Engineer: The target is a DUF2147 domain-containing protein from Phenylobacterium sp., possibly just one domain of it, and the binder is a 73-residue minibinder.

The target sequence is MIAAPSTSLAQVPLAVSGDWVTPGLGGLVRLAPCTGDTSKLCGRLIWVLDERRVRRGTVGTEIIRGLAWRDGAWRDGTMLNPADGRVYKGSIRLVAGAARVSGCAGPLCQEQVWRPLASIPRP

The starting binder is LERLEELARRMPPEARATAEFIVLRFSFEPPSERELELAERRAERVAELEPGGEAAELAREFKRELERIRRAR

Here is the predicted structure of the unmutated complex.
């Protein structure tokens, strides 16, 4: 008898992995399993529209680290905000093909909606 | 812009997402000079990684098309 779930807790689902566009077409982030722990979700800032709006040296780095799948969302990890260089407690929830991305500094939270690159219609 | 989109789709995986993002951005608004400069420098770096390969030729064609867009704007 085989009694294994179809999605392993040690793997990041394909639906969240991929290239995501931040609000206002400001940037491109690649979400993927963490290299050191493939059960966790990480994210790399691949490109930004305007380098002057981000801290120097941030493009190309992992700005999202260590998100764990818990209670229907990727949470309990960190997110670096490229604009201010500060690290926030982060979470990502997939809703209707988009990602609701939240970063919190203590009780104060901000949310962005990211969309898959391939899903954005041309004008 | 259609030529730029075609080139982006042919890029290898490591360069394709950025190229497609650039095309998407430019389809909504005309690019600024700064945005064109950044895109061109990205294409140059891609071409330098494996100078004799198909990826490098696609990157050089992408850069040439960006230069055409600059002249037309």
């Amino acid at each position: 008898m085989i009694a294994a779930p179809s999605t392993s807790l040690a793997q990041v689902p394909l639906a969240v992995s991929g290239d995501w566009v931040t609000p206002g077409l400001g940037g491109l982030v690649r979400l993927a399993p963490c290299t050191g722990d493939t059960s966790k979700l990480c994210g790399r800032l691949i490109w930004v529209l305007d380098e002057r709006r981000v801290r120097r040296g941030t493009v190309g780095t992992e700005i999202i680290r260590g998100l764990a799948w818990r209670d229907g969302a990727w949470r309990d990890g960190t997110m670096l905000n490229p604009a201010d260089g500060r690290v926030y407690k982060g979470s990502i929830r997939l809703v209707a093909g988009a990602a609701r991305v939240s970063g919190c500094a203590g009780p104060l939270c901000q949310e962005q909606v990211w969309r898959p690159l391939a899903s954005i219609p041309r004008p | 812009l259609e030529r730029l989109e075609e080139l982006a789709r042919r890029m290898p995986p490591e360069a394709r997402a950025t190229a497609e993002f650039i095309v998407l951005r430019f389809s909504f608004e005309p690019p600024s000079e700064r945005e064109l400069e950044l895109a061109e420098r990205r294409a140059e770096r891609v071409a330098e990684l494996e100078p004799g390969g198909e990826a490098a030729e696609l990157a050089r064609e992408f850069k040439r098309e960006l230069e055409r867009i600059r002249r037309a704007r």

Where do they meet?

Analyst: Mainly where the binder's second and third helices cover several target strands, neighboring loops and the C-terminal tail. The site mixes hydrophobic and charged side chains. All structures and binding effects here are computed, and none is measured.

Engineer: Each step is compared with the best design so far, the reference. What does A to E at position 17, in the binder's second helix, do?

Analyst: Predicted affinity is much lower. A17 rests against the target's D19, and the variant has no reliable pose. Glutamate probably brings both crowding and like charge to that aspartate.

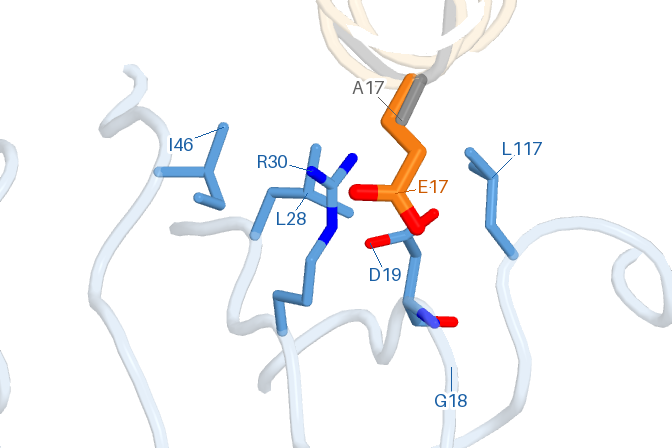
A to E at 17, overlaid on the reference pose near target D19, L28 and R30, with the old side chain gray, the new one orange and target residues blue. Throughout, dashed lines are the polar contacts of just the one model drawn; some don't hold up in repeat predictions, and the text doesn't count them.

Engineer: What about L to E at position 24, on the same helix?

Analyst: Computed binding goes down. L24 lies against the target's I120, while the glutamate variant cannot be placed with confidence. A carboxylate is likely a poor partner for that hydrocarbon side chain.

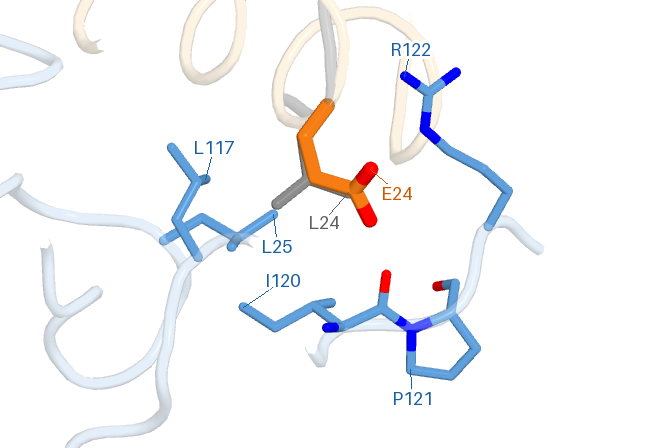
L to E at 24, overlaid on the reference pose near target I120 and R122.

Engineer: And L to F at position 24?

Analyst: That comes out far behind in the prediction, again with an uncertain pose. Phenylalanine is hydrophobic too, so the spot beside target I120 seems to select for leucine's size and shape as well.

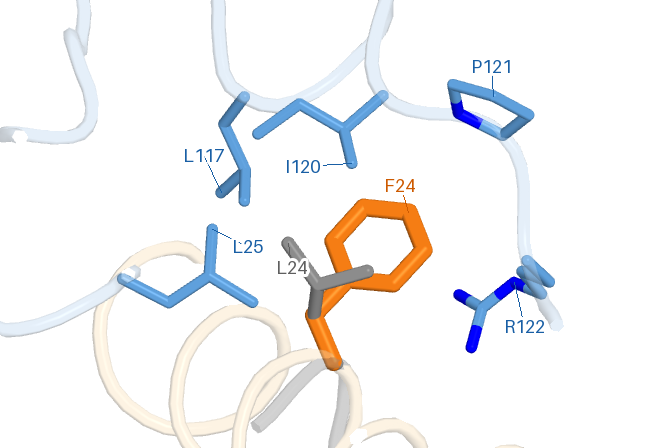
L to F at 24, with target L25, L117 and I120.

Engineer: How does R to S at position 41, in the third helix, fare?

Analyst: Predicted affinity is about the same. R41 only grazes the target's E51, and serine makes no lasting contact, so there appears to be little to lose. The reference keeps arginine.

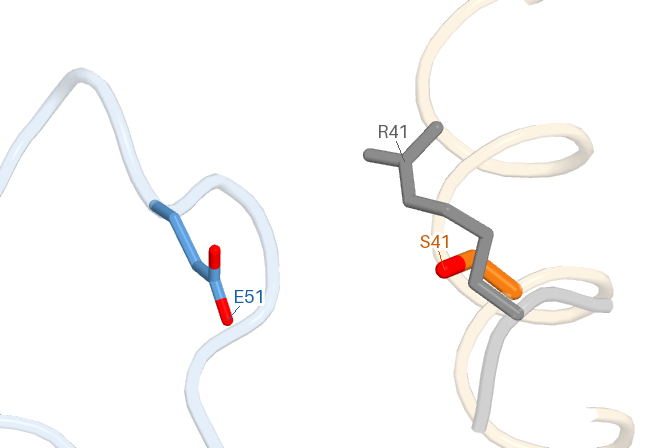
R to S at 41, with target E51.

Engineer: What happens with F to Q at position 21, in the second helix?

Analyst: The swap is predicted to destabilize the complex severely. F21 nestles among the target's V21, L25, G27, L28, W47 and L117, and with glutamine no dependable pose emerges. A polar amide presumably cannot replace a ring in such nonpolar surroundings.

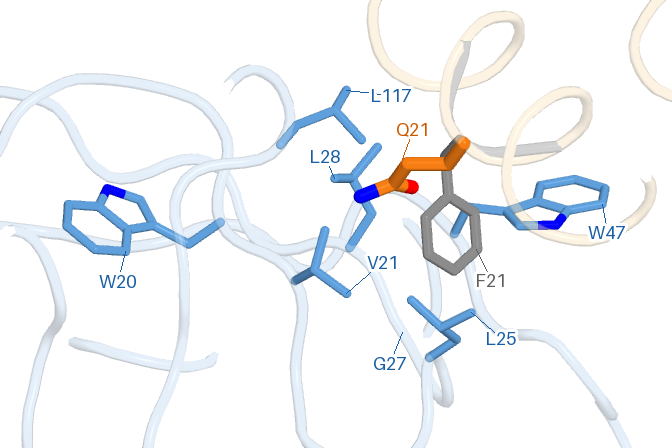
F to Q at 21, overlaid on the reference pose near target V21, L28, W47 and L117.

Engineer: Take T to V at position 18 together with A to F at position 43.

Analyst: Computed binding goes up, and this becomes the reference. V18 meets the target's W47 as threonine does, but with a methyl in place of the hydroxyl, which may suit the indole. Position 43, in the third helix, has no stable target contact either way, and binder A17 loosens against target D19. Neither swap can be credited alone.

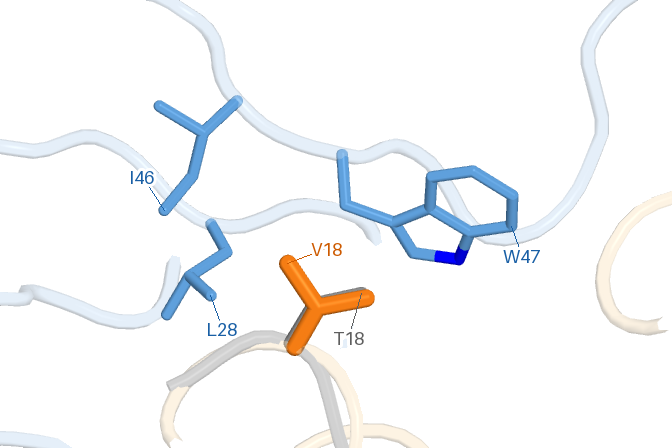
T to V at 18, with target L28, I46 and W47.

Engineer: From there, what about F to R at position 26 with L to F at position 38?

Analyst: Predicted affinity is far lower, and the pose is uncertain. L38 fits against the target's W47 and E51, where a ring might be too bulky. F26 has no regular target contact, but replacing it could disturb the binder's own fold, so either swap may be responsible.

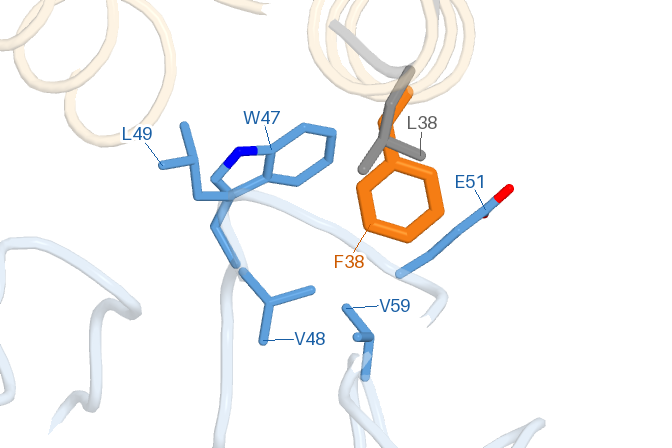
L to F at 38, overlaid on the reference pose near target W47, L49 and E51.

Engineer: And I to V at position 22, in the second helix?

Analyst: The prediction hardly moves. Both side chains just brush the target's W47, so one carbon fewer seems unimportant. Isoleucine stays.

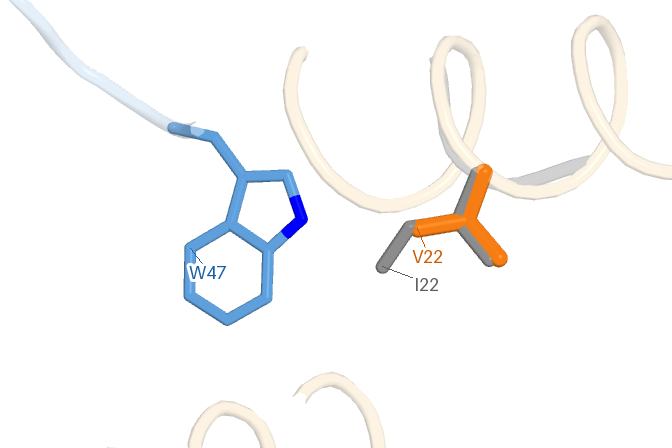
I to V at 22, with target W47.

Engineer: What does A to F at position 17 do?

Analyst: Computed binding goes down sharply, with no trustworthy pose. A17 sits lightly against the target's D19, L28, R30 and L117. Since a neutral ring and a charged glutamate both fare badly, lack of room is the likeliest shared cause.

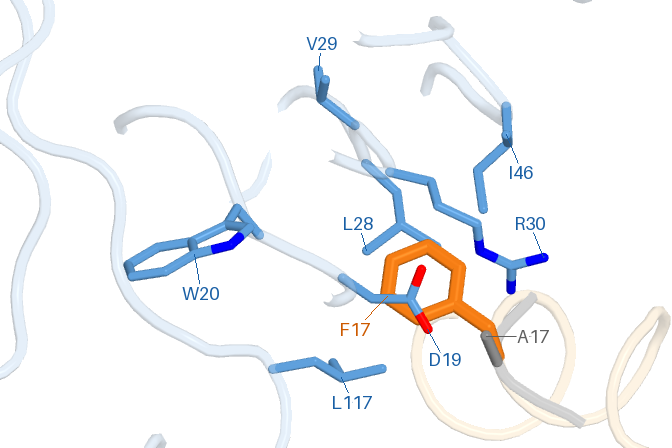
A to F at 17, overlaid on the reference pose near target D19, L28, R30 and L117.

Engineer: Consider F to I at position 21 plus F to S at position 28, both in the second helix.

Analyst: The pair comes out roughly level in the prediction and is not kept. I21 retains target V21, L28 and W47. Binder F28 lies across target L25, I120 and P123, whereas serine only skims L25. Binder L38 loses its contacts too. Meanwhile the target's R122 trades its salt bridge with binder E5 for one with E20 and meets binder L24, which may offset the losses.

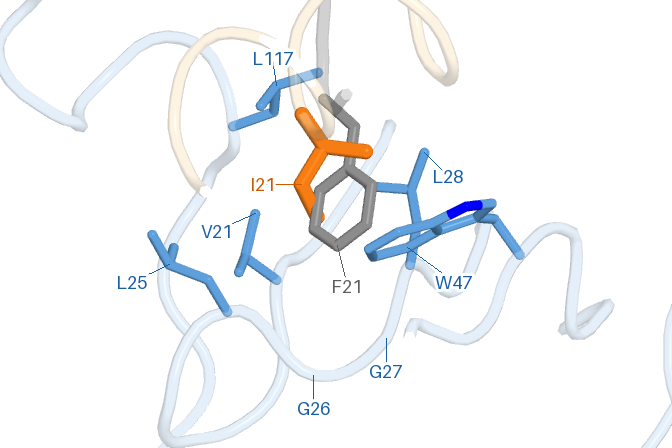
F to I at 21, with target V21, L28 and W47.

Engineer: How about I to Y at position 22 and R to M at position 25?

Analyst: Together they are predicted to destabilize the complex greatly, and its arrangement becomes unclear. Binder R25 runs along the target's L25 and L49, and I22 is at the edge of target W47. Tyrosine might crowd that edge, or methionine might miss arginine's reach and polar tip. The effects cannot be separated.

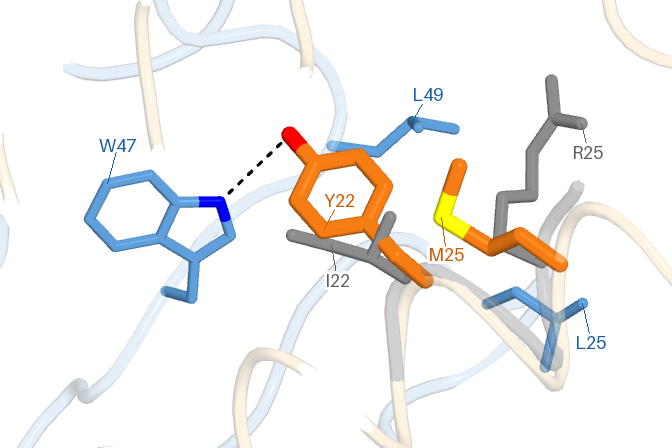
I to Y at 22 and R to M at 25, with target L25, W47 and L49.

Engineer: What comes of R to Y at position 34, in the third helix?

Analyst: Predicted affinity is higher, making this the reference. R34 puts a positive charge against the target's R52. Y34 instead lies against target D50 and R52 and hydrogen-bonds to the backbone of E51. Relieving the repulsion and adding that bond plausibly outweigh a lost salt bridge between binder R41 and target E51.

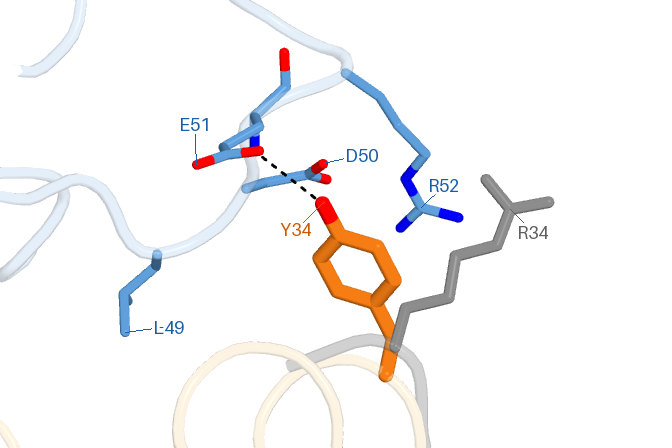
R to Y at 34, with target D50, E51 and R52.

Engineer: And V to F at position 23, in the second helix?

Analyst: Computed binding is essentially unchanged. The ring makes fuller contact with the target's R122 than valine's glancing touch, but that apparently adds little. Valine remains.

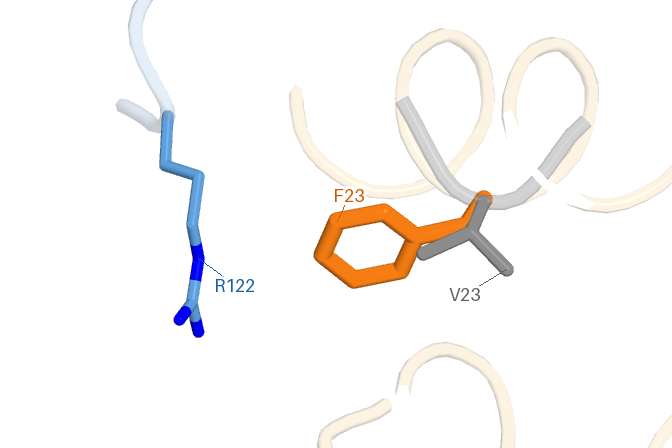
V to F at 23, with target R122.

Engineer: What about S to E at position 27, along the same helix?

Analyst: It comes out behind in the prediction. Glutamate keeps serine's contact with the target's P123 and adds a salt bridge to R122, so the contacts do not explain the drop. An extra charge pair need not repay the cost of displacing water.

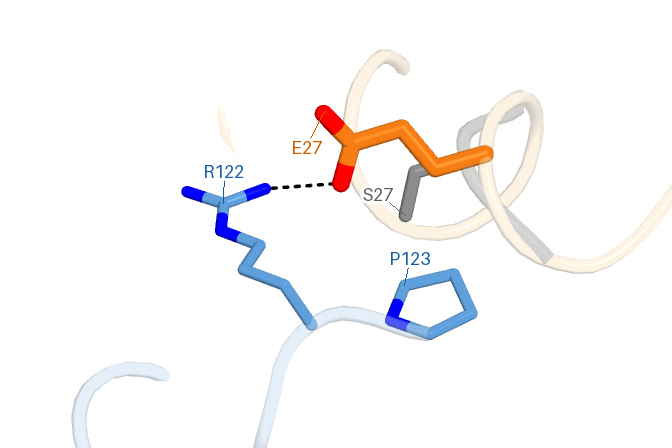
S to E at 27, with target R122 and P123.

Engineer: Suppose Y to E at position 34 comes with A to F at position 39.

Analyst: Predicted affinity is much lower. E34 forms a salt bridge with the target's R52, but gives up tyrosine's contact with D50 and its bond to the E51 backbone. A39 is just within reach of target W47, whereas F39 leans on target L49, and binder L38 loses W47. Losing the tyrosine, adding bulk at 39, or both could be the cause.

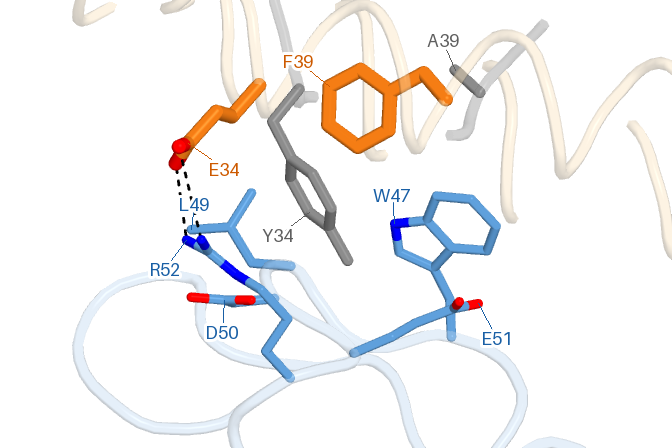
Y to E at 34 and A to F at 39, with target W47, L49, D50, E51 and R52.

Engineer: How does P to K at position 13, early in the second helix, do?

Analyst: Computed binding holds about steady. Either residue only brushes the target's R30. Binder E14 gains contact with R30 and a salt bridge to target R44, and binder V18 reaches target I46, without a clear net benefit. Proline stays.

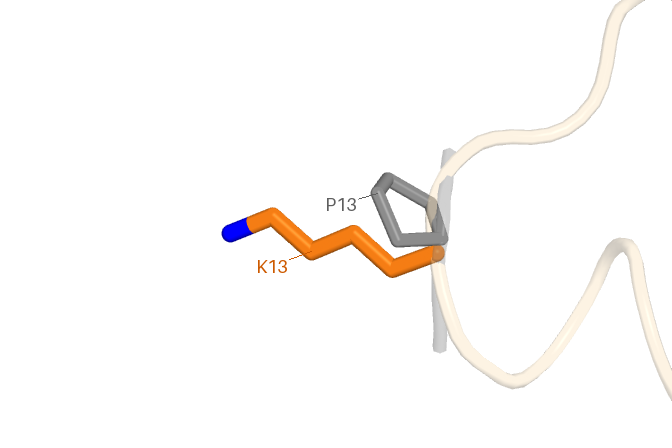
P to K at 13, with no target residue close enough to draw.

Engineer: What about F to L at both positions 21 and 28?

Analyst: That design comes out well behind in the prediction. Leucine at 21 keeps the ring's partners except target G27, but leucine at 28 loses target I120 and P123 and scarcely meets L25. The salt bridge from binder E5 to target R122 and binder Y34's backbone bond also go. The contacts do not settle why this fares so differently from isoleucine with serine, though that pair gains a replacement salt bridge and has a different reference.

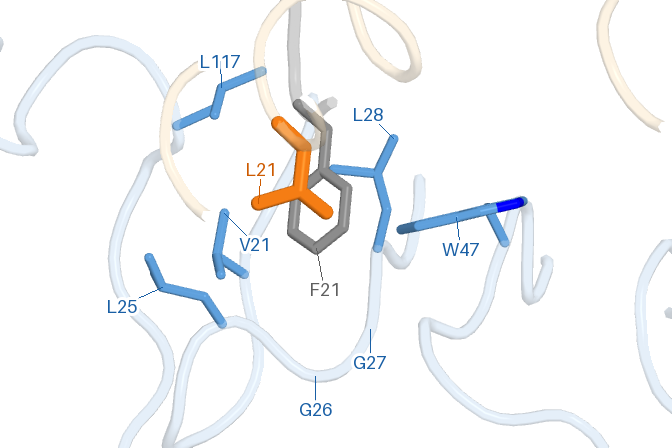
F to L at 21, with target V21, L25, G27, L28 and W47.

Engineer: And E to K at position 20 with L to H at position 24?

Analyst: Computed binding goes down steeply, and no pose is convincing. E20 has only marginal contact with the target's L117, but lysine could bring like charge near target R122. Histidine replaces the leucine against target I120. Its harm would fit the other swaps at 24, although it is not isolated here.

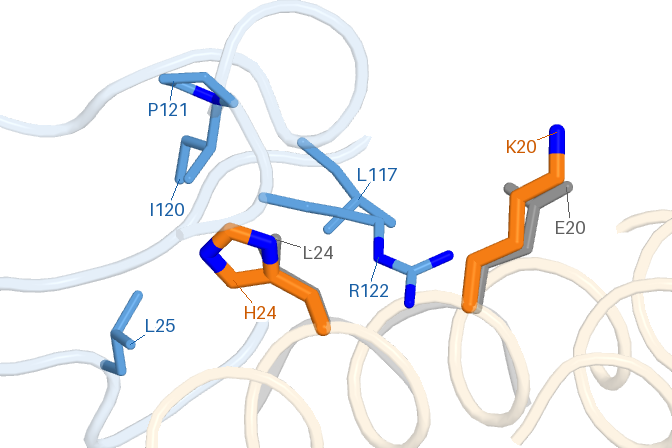
E to K at 20 and L to H at 24, with target L117, I120 and R122.

Engineer: What does R to Y at position 42, in the third helix, give?

Analyst: It is predicted to stabilize the complex and becomes the reference. Both residues lie against the target's W47, but an aromatic ring may match the indole better. Binder E14 also gains a salt bridge to target R44, though a similar gain with lysine at 13 brings no clear predicted benefit.

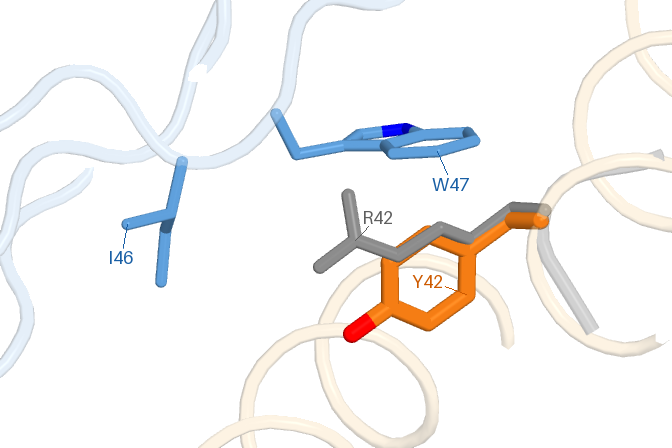
R to Y at 42, with target I46 and W47.

Engineer: Which design is best overall?

Analyst: The one combining T to V at 18, A to F at 43, and R to Y at both 34 and 42. It comes out far ahead of the start in the prediction, with a confidently modelled interface.

Its sequence is LERLEELARRMPPEARAVAEFIVLRFSFEPPSEYELELAERYFERVAELEPGGEAAELAREFKRELERIRRAR

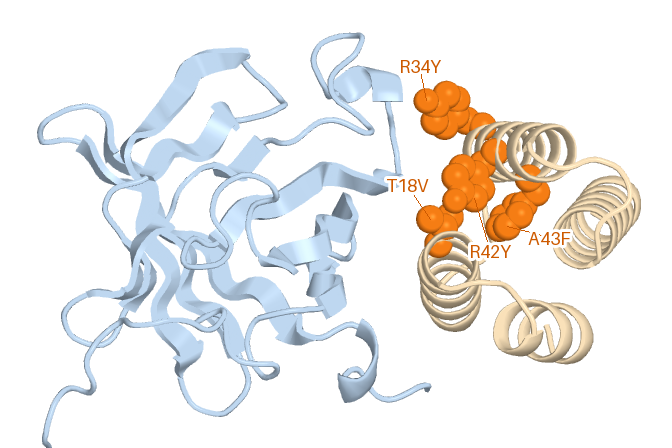
The whole final complex, with the target pale blue, the binder pale orange and side chains that differ from the start as orange spheres.

Engineer: So what does this target want from a binder?

Analyst: The predictions favor a hydrophobic side chain at binder position 21, with phenylalanine making the broadest contact, and V18, L38 and Y42 around the target's W47. They favor a small residue at 17, leucine at 24 against target I120, and tyrosine at 34 beside target D50 to R52. Binder R25 and F28 cover target L25, though neither is tested alone and F28 can be replaced in one pairing. At the rim, binder E5 and E14 pair with target R122 and R44.

The predictions disfavor bulk at 17, glutamine at 21, charge or a ring at 24, glutamate at 27, and a positive charge at 34 facing target R52. Close fit appears to count for more here than added salt bridges.